An arginine set the character of this site. It sat on a helix of the target, a DUF3168 domain-containing protein from Roseobacteraceae, and its positive charge stood out in a patch that was otherwise largely greasy, with a glutamate at either end. The binder was a nanobody, and the changes described here were made to it one trial at a time, each to the best design so far, called the template. All structures and all effects on binding reported here were computed; none was measured. Residues were numbered sequentially along each chain.

The target sequence was: MEEALTTLVLGHAPLRDLVGGRVHWLRQPRDAEGFPYVNLTLVSDLHAYHMEGPSGLHRTRVQTDTWAETYGTATSVRRALTDHLSGFRGREGAIRFQGIFVGEARDFNDETTGGERQLFRASVDLDISWNEEV

The starting nanobody was: QVQLQESGGGLVQAGGSLRLSCAASGSISSTDYRGWYRQAPGKQRELLASIGSGGLEVYADSVKDRFTISRDNAKNTVYLQINSLKPEDTAVYYCNSLVIRGGVAYDDYWGQGTQVTVSS

The predicted pose of the binder on its target:
């Protein structure tokens, strides 16, 4: 599912213009270079069940974090991301997105700077309903 | 190594159509992400359409109803059908390929470009 979501995100022209290819998953030490960039974090992945067993449906929460050198850039990237993803349905290979729902937005100022540079973080969670198709 | 070659550009009247091709050779997988961009003189390059390794198509709003991306994996070729052309569509059109692996994208390869000129 991660590669399918990355493909979907990088296909959105307004987002791609702002971040280029700087969309990362936090599974390994981050090697991010330049700003702005987007980090994606798997928060939870739940399989839906019904009386006959697993339905094949997944409900996945992904946290998105935009890191930028200005507040305006951070929120612009998050808006481009949510405008594209809110209510999305579609298929990438074996992955069928049944719907992507945008959660609560959160802003973080200055709490992430480690020195002279000030960075801004704009966060929003995605609730993703998806299944594998045969 | 990896090479992308665009073709199918040319001069066309407003309202006309063209089909652009992007043939890949070398080590580019036919399943890699492909994008079509254009760049008009004095403007920044803009993404028009993309097709993922699993067939997901995404379009820019400015071209959504006029352009169609497609892929022929047997020929390792991606197409952009461009319909109802307007003079503002005049630009050099570029093909791009990305590798998306483990959720990480690379800006790996670009073609040389093909000129599309739309006369009024």
């Amino acid at each position: 599912m991660e590669e399918a979501l990355t493909t979907l995100v990088l296909g959105h022209a307004p987002l791609r213009d702002l971040v280029g290819g700087r969309v990362h998953w936090l599974r390994q030490p981050r090697d991010a270079e330049g700003f702005p960039y987007v980090n994606l974090t798997l928060v939870s992945d739940l399989h839906a069940y019904h009386m006959e067993g697993p339905s094949g449906l997944h409900r996945t929460r992904v946290q998105t974090d935009t890191w930028a050198e200005t507040y305006g850039t951070a929120t612009s990237v998050r808006r481009a991301l949510t405008d594209h993803l809110s209510g999305f349905r579609g298929r990438e290979g074996a992955i069928r997105f049944q719907g992507i729902f945008v959660g609560e937005a959160r802003d973080f100022n200055d709490e992430t700077t480690g020195g002279e540079r000030q960075l801004f973080r704009a966060s929003v969670d995605l609730d993703i309903s998806w299944n594998e198709e045969v | 190594q990896v090479q992308l070659q665009e073709s199918g550009g040319g001069l066309v009247q407003a309202g006309g159509s063209l089909r652009l091709s992007c043939a890949a050779s070398g080590s580019i997988s036919s399943t890699d992400y492909r994008g079509w961009y254009r760049q008009a003189p004095g403007k920044q390059r803009e993404l028009l359409a993309s097709i993922g390794s699993g067939g997901l198509e995404v379009y820019a709003d400015s071209v959504k109803d006029r352009f169609t991306i497609s892929r022929d994996n047997a020929k390792n070729t991606v197409y952009l059908q461009i319909n109802s052309l307007k003079p503002e569509d005049t630009a050099v059109y570029y093909c791009n390929s990305l590798v998306i692996r483990g959720g990480v994208a690379y800006d790996d390869y670009w073609g040389q470009g093909t000129q599309v000129t739309v006369s009024s």

The arginine was target Arg16. In the starting model, Tyr33 in the binder's first CDR loop hydrogen-bonded to it, while Leu47 of the framework and Leu98 of the third CDR loop lay against it. The second CDR loop ran along target Glu92 and Gly93, with Leu56 and Val58 turned toward the target's first helix. The third CDR loop placed Ile100 against target Glu3, Thr6 and Thr7.

Trial 1 combined two substitutions, L56N in the second CDR loop and G103Y in the third. Together they were expected to hurt binding badly, and the template was unchanged. Leu56 had rested on target Leu8, Arg91 and Glu92, and its backbone had hydrogen-bonded to Glu92. The backbone of Gly103 had made a hydrogen bond to target Thr6. The variant could not be placed reliably on the target, so neither new side chain had contacts to compare. Asparagine is polar and probably suited the greasy surface of Leu8 less well, but the pair was not separated and neither change could be blamed alone.

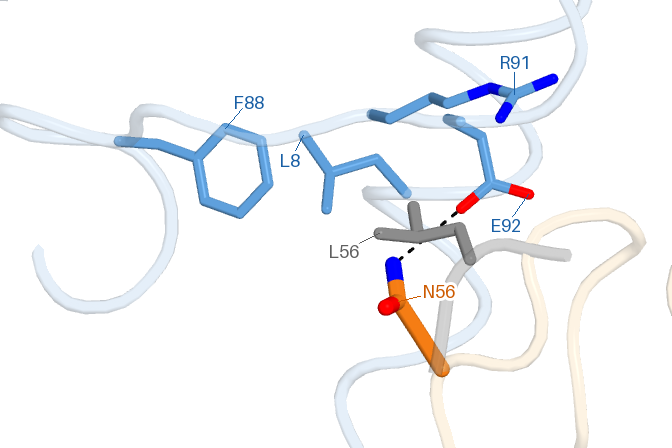
L56N at the second CDR loop, with the old side chain in gray, the new one in orange, and target residues Leu8, Phe88, Arg91 and Glu92 in blue. Each close-up shows one of several predicted models, with close polar atoms joined by dashes; a bond that most other predictions lack is treated as absent in the text.

Trial 2 made a single substitution, A105V, late in the third CDR loop. It was predicted to diminish binding, and the template stayed as it was. Ala105 had only grazed target Leu10, Gly21 and Val23, and the model with valine had no dependable binding position. The contacts did not explain the result, since a larger greasy side chain might have been thought to suit Leu10 and Val23.

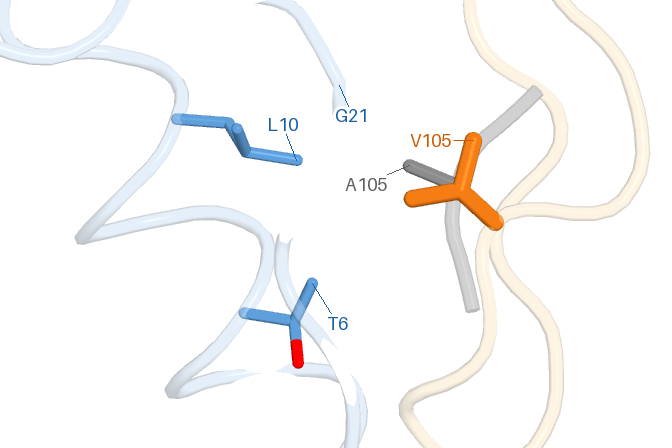
A105V in the third CDR loop, shown with target residues Thr6, Leu10 and Gly21.

Trial 3 tested A105S at the same position. The calculation disfavored it strongly, and the template was kept. Serine is close to alanine in size but carries a polar hydroxyl, and it replaced a side chain that had lightly touched Leu10, Gly21 and Val23 of the target. No trustworthy pose was obtained. The likeliest reason was that the hydroxyl had little to gain beside greasy neighbors.

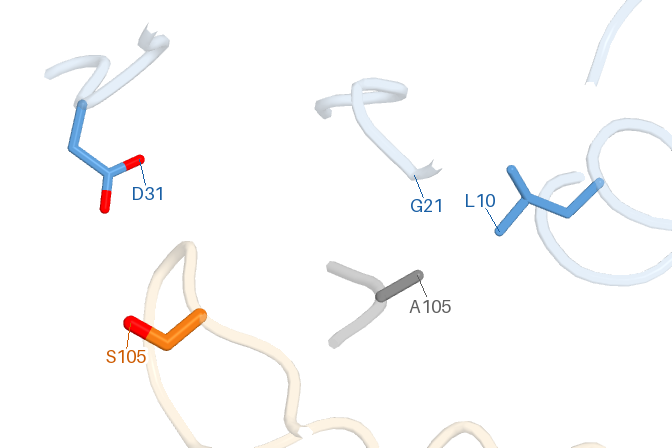
A105S laid onto the earlier design's pose, with target residues Leu10, Gly21 and Asp31.

Trial 4 introduced G102R near the tip of the third CDR loop. This was expected to hurt binding by a large margin, so the template did not change. Gly102 had used its backbone to hydrogen-bond to target Glu3. An arginine might have been drawn to that glutamate by charge, yet the model did not settle into a convincing complex. The bulk of the new side chain, where there had been none, was a plausible cause.

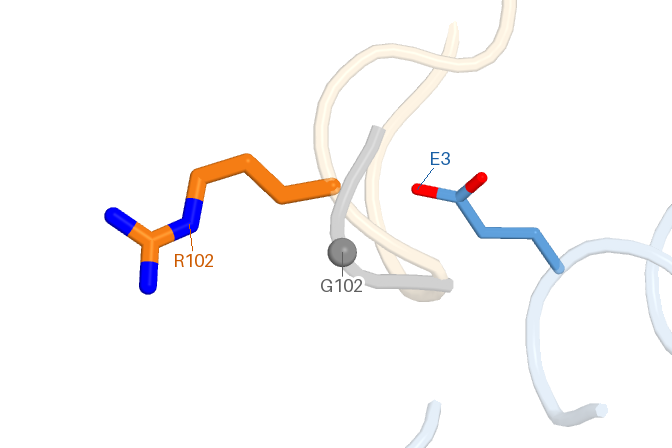
G102R in the third CDR loop, with target residue Glu3.

Trial 5 paired G52V with S53F, adjacent positions in the second CDR loop. The pair was predicted to diminish binding greatly, and the template was retained. Gly52 had come only lightly against target Thr7 and Glu92. Ser53 had been more engaged, hydrogen-bonding to Glu92 through both its backbone and its side chain. Phenylalanine cannot replace the side-chain hydrogen bond, which may have contributed, but valine arrived at the same time and the variant had no reliable pose from which to apportion the loss.

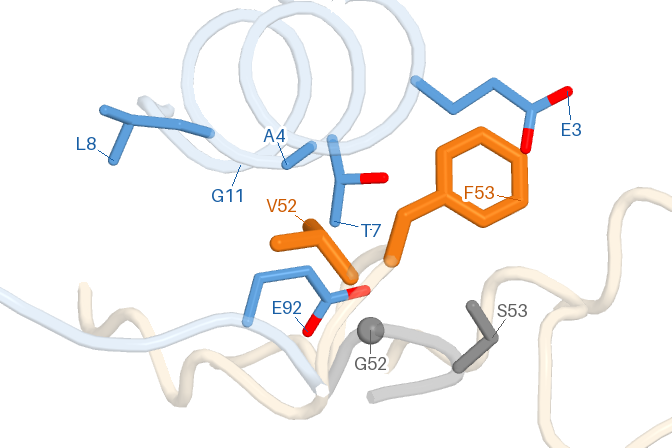
S53F and G52V laid onto the earlier design's pose, with target residues Glu3, Ala4, Thr7, Leu8, Gly11 and Glu92.

Trial 6 made the substitution V58I, at the end of the second CDR loop. It was favored by the calculation, and the design carrying Ile58 became the new template. Val58 had packed only against target Gly11. Isoleucine kept that contact and also lay against Leu8 and His84 of the target. The extra carbon probably allowed the side chain to cover more of this surface without any change in its greasy character.

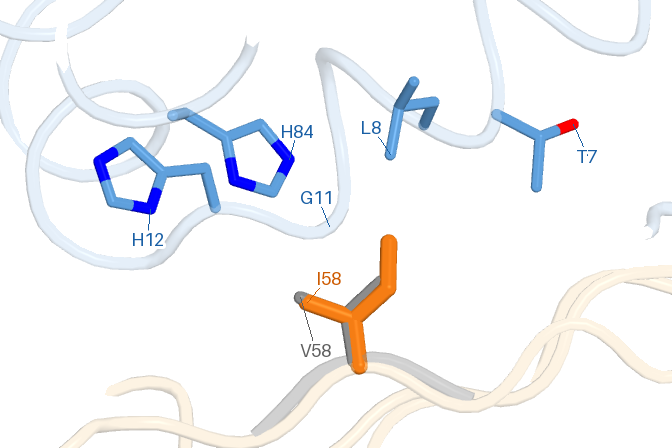
V58I in the second CDR loop, with target residues Thr7, Leu8, Gly11, His12 and His84.

Trial 7 changed Ile100, in the middle of the third CDR loop, to histidine (I100H). The substitution was expected to hurt binding severely, and the template with Ile58 stood. Ile100 had been packed against target Glu3, Thr6 and Thr7, and with histidine the modelled complex was no longer dependable. Histidine is more polar than isoleucine and probably gave up greasy packing at this point.

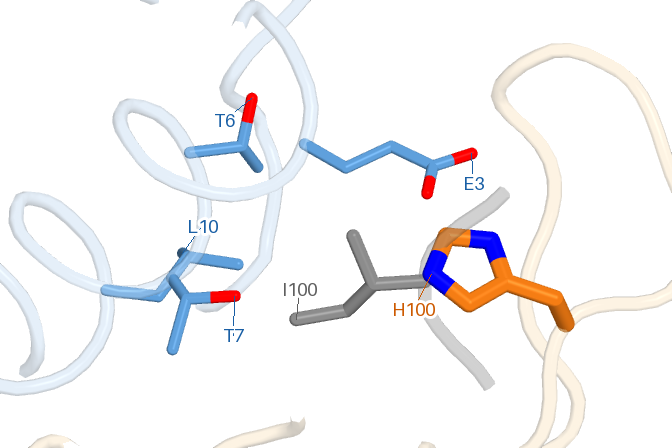
I100H laid onto the earlier design's pose, with target residues Glu3, Thr6, Thr7 and Leu10.

Trial 8 applied G54S in the second CDR loop. Small as the change was, the calculation disfavored it heavily, and the template remained in place. The backbone of Gly54 had hydrogen-bonded to target Glu92 and to the backbone of target Gly93. The serine variant had no credible placement. Glycine is the smallest and most flexible residue, and even a short side chain may have disturbed so close a backbone pairing.

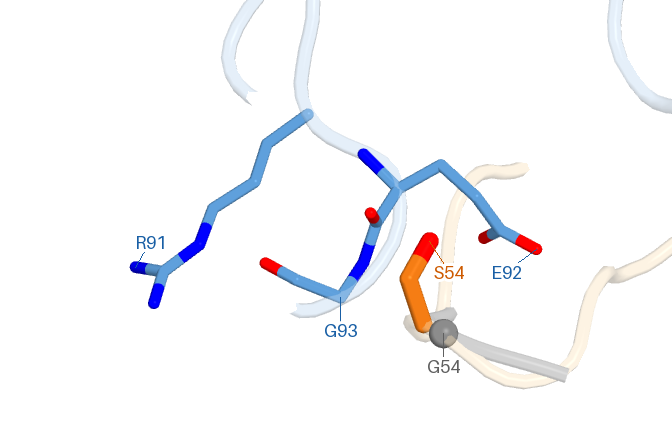
G54S laid onto the earlier design's pose, with target residues Arg91, Glu92 and Gly93.

Trial 9 joined I58Q, which revisited the position altered in trial 6, to A105V, which had been tried alone in trial 2. The combination was predicted to boost binding, and it became the new template. Ile58 had packed on target Leu8, Gly11 and His84. Gln58 still packed on Leu8 and Gly11, and its side chain added modelled hydrogen bonds to the backbone of Thr7 and Leu8 and to His84. Val105 remained a light contact, now touching Thr6 and Val23 as well as Leu10 and Gly21. Elsewhere, the binder's Leu98 regained its packing on Arg16, while Ile100 lost its contacts with Glu3 and Thr7. Glutamine is long enough to pack and polar enough to hydrogen-bond, which may have helped, but the share owed to each substitution was not isolated.

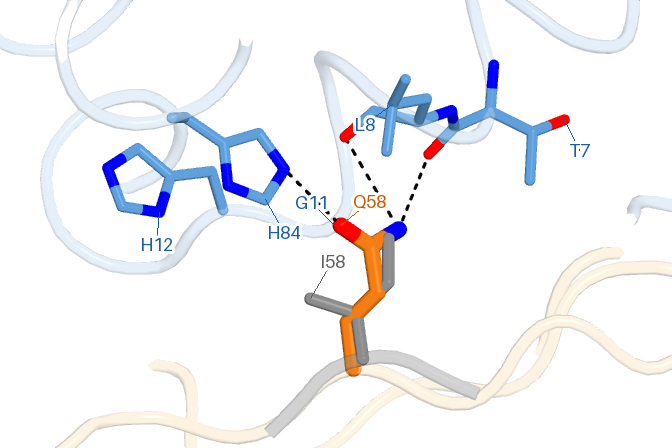
I58Q in the second CDR loop, with target residues Thr7, Leu8, Gly11, His12 and His84.

Trial 10 returned to Gly102 with a much smaller side chain, in the substitution G102A. It was expected to make essentially no difference, and the template was not replaced. In the template of that stage, Gly102 only brushed target Glu2 and Glu3; in the variant, the backbone of Ala102 hydrogen-bonded to Glu3. That apparent gain brought no predicted benefit, and the contacts did not show why. A single methyl group was at least small enough to be accommodated.

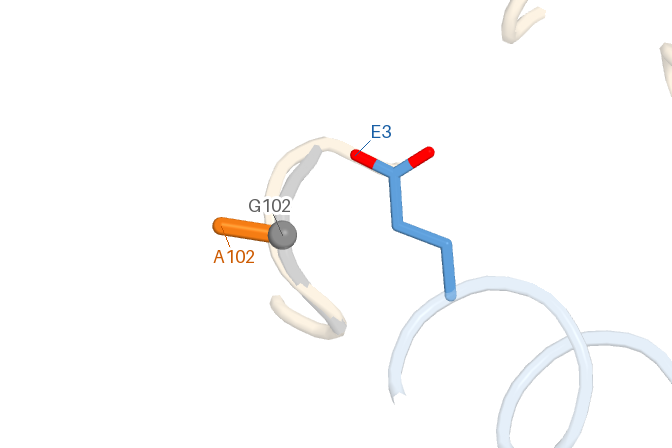
G102A in the third CDR loop, with target residue Glu3.

Trial 11 replaced the tyrosine of the first CDR loop with leucine, Y33L. The substitution was favored by the calculation, and the design with Leu33 became the template. Tyr33 had hydrogen-bonded through its side chain to the backbone of target Leu10 and to Arg16. Leu33 gave up both bonds and packed on Thr7, Leu10 and Gly11 instead. Nearby, the binder's Ser50 gained a side-chain hydrogen bond to the backbone of Gly11 and packed against it, and Leu98 came onto Leu10, although Leu47 lost its contact with Gly11. A compact greasy side chain probably suited the surface around Leu10 better than a large one with a polar end.

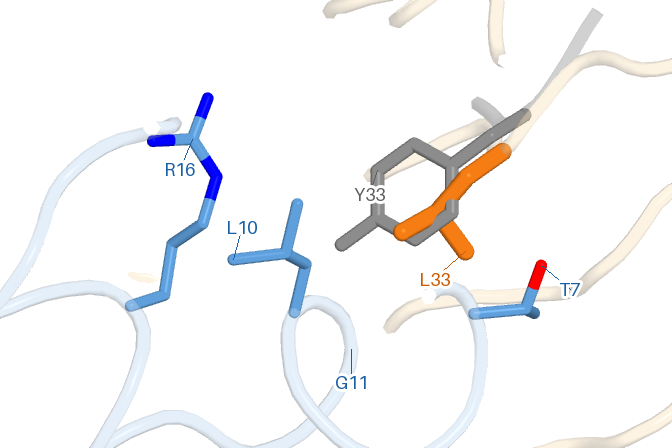
Y33L in the first CDR loop, with target residues Thr7, Leu10, Gly11 and Arg16.

Trial 12 combined T31I in the first CDR loop with V105L in the third. The pair was predicted to diminish binding, and the template with Leu33 was kept. Thr31 had packed on target Glu3, whereas Ile31 found no steady partner. At position 105, leucine stayed against Gly21 just as valine had. Leu47 regained Gly11, but Leu33 lost Thr7, Leu98 lost Arg16 and Ile100 lost Glu3. A greasy isoleucine had little to offer a charged glutamate, which may have been part of the cause, though the two substitutions were never tested apart.

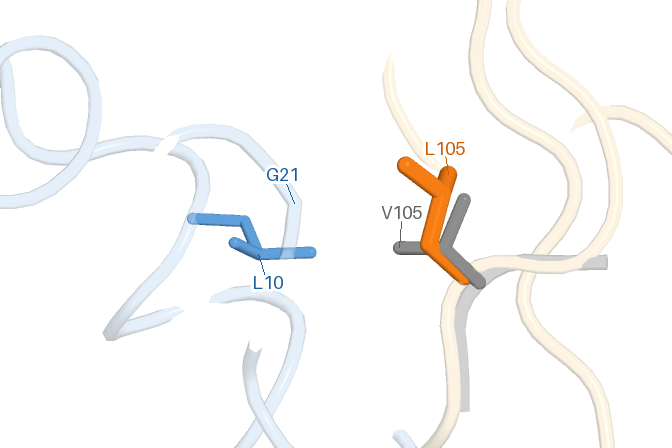
V105L in the third CDR loop, with target residues Leu10 and Gly21.

Trial 13 placed a lysine at position 56 of the second CDR loop, L56K. It was expected to hurt binding, and the template was unchanged. Leu56 had packed on target Leu8, Phe88 and Glu92, with a backbone hydrogen bond to Glu92. Lys56 still lay on Leu8 and Phe88 but lost both interactions with Glu92. The backbone hydrogen bonds from Ser53 and Gly54 to Glu92 disappeared too, as did the pairing of Gly54 with Gly93. New contacts from Leu47 to Asp17 and from Ile100 to Thr7 evidently did not compensate. A charged side chain was probably a poor match for the greasy surface of Leu8 and Phe88.

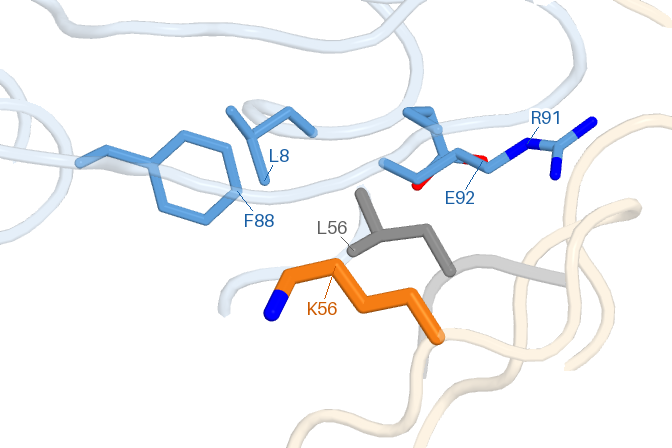
L56K in the second CDR loop, with target residues Leu8, Phe88, Arg91 and Glu92.

Trial 14 brought together L33T in the first CDR loop and L56Y in the second. The calculation disfavored the pair, and the template was left as it stood. Tyr56 kept every contact of Leu56, including the backbone hydrogen bond to target Glu92, and added Arg91. Thr33, by contrast, scarcely met Thr7 and lost the packing of Leu33 on Leu10 and Gly11. Leu47 gained Gly11 and Asp17, and Ser53 gained a side-chain hydrogen bond to Glu92, while Val105 moved off Gly21. The contacts pointed toward the smaller, more polar threonine as the weaker element, but the trial did not separate it from the tyrosine.

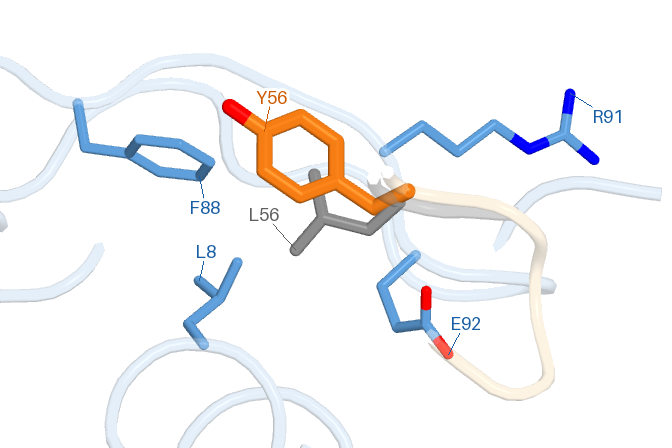
L56Y in the second CDR loop, with target residues Leu8, Phe88, Arg91 and Glu92.

Trial 15 shortened Ile100 by one carbon, I100V. It was predicted to leave binding about where it was, so the template was retained. Ile100 had packed on target Glu3 and Thr6; Val100 held on to Thr6 alone. Leu56 gained Arg91, and Leu33 lost Thr7. Valine is nearly as greasy as isoleucine, which may be why the shorter side chain was tolerated.

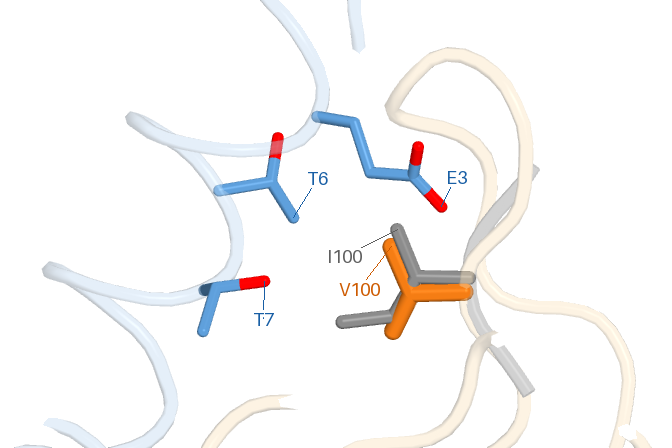
I100V in the third CDR loop, with target residues Glu3, Thr6 and Thr7.

Trial 16 made a similar trim at Leu98, L98V, also in the third CDR loop. The calculation found it neither better nor worse to any real degree, and the template did not change. Leu98 had packed on target Leu10 and Arg16, whereas Val98 only skimmed Arg16, and Leu33 again lost Thr7. The thinner contacts would have suggested some loss, so they did not explain the neutral result.

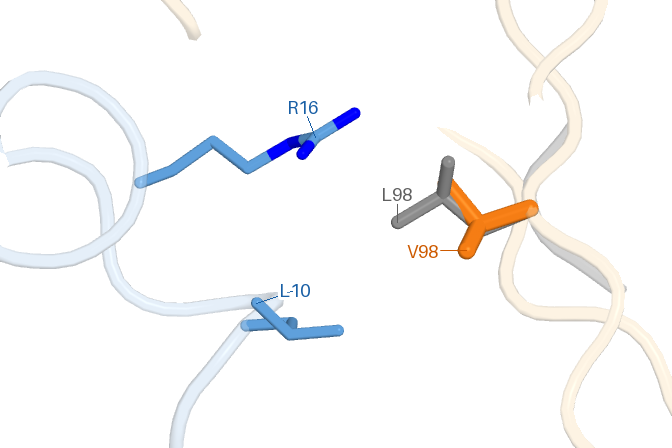
L98V in the third CDR loop, with target residues Leu10 and Arg16.

The best design overall was therefore the template established in trial 11, which carried Y33L, V58Q and A105V relative to the start. It was predicted to bind far better than the starting nanobody, and its modelled interface was a confident one. Arg16 remained central to it, held by a hydrogen bond from Tyr37, a salt bridge with Asp108, and packing from Leu47 and Leu98.

The sequence of this design was: QVQLQESGGGLVQAGGSLRLSCAASGSISSTDLRGWYRQAPGKQRELLASIGSGGLEQYADSVKDRFTISRDNAKNTVYLQINSLKPEDTAVYYCNSLVIRGGVVYDDYWGQGTQVTVSS

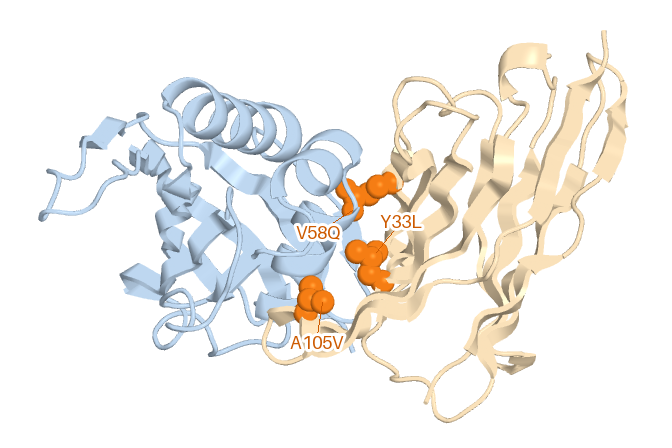
The whole complex, with the target in pale blue, the binder in pale orange, and the side chains that differ from the start as orange spheres.

Taken together, the predictions favored a binder that met this target with greasy side chains over its first helix and an undisturbed backbone along Glu92 and Gly93. Position 33 favored leucine over tyrosine; threonine there fell in a disfavored pair. Position 56 favored leucine: lysine was disfavored alone, while asparagine and tyrosine were disfavored only in company. At position 58, isoleucine improved on valine, and glutamine, which could both pack and hydrogen-bond near His84, did better still, though alongside A105V. Position 100 called for a greasy side chain, with isoleucine and valine about equal and histidine strongly disfavored, and position 98 accepted leucine or valine.

The predictions also advised against crowding the glycines. Gly54 was best left alone, and Gly102 tolerated alanine but not arginine. The disfavored changes at Gly52 and Gly103 came with others, so caution there was reasonable but unproven. Position 105 depended on its surroundings: valine was disfavored in the starting design yet present in the best one, serine was strongly disfavored, and leucine was tested only beside T31I. For Arg16, the best model suggested pairing an acidic residue with greasy neighbors, although the acidic partner, Asp108, was never itself varied.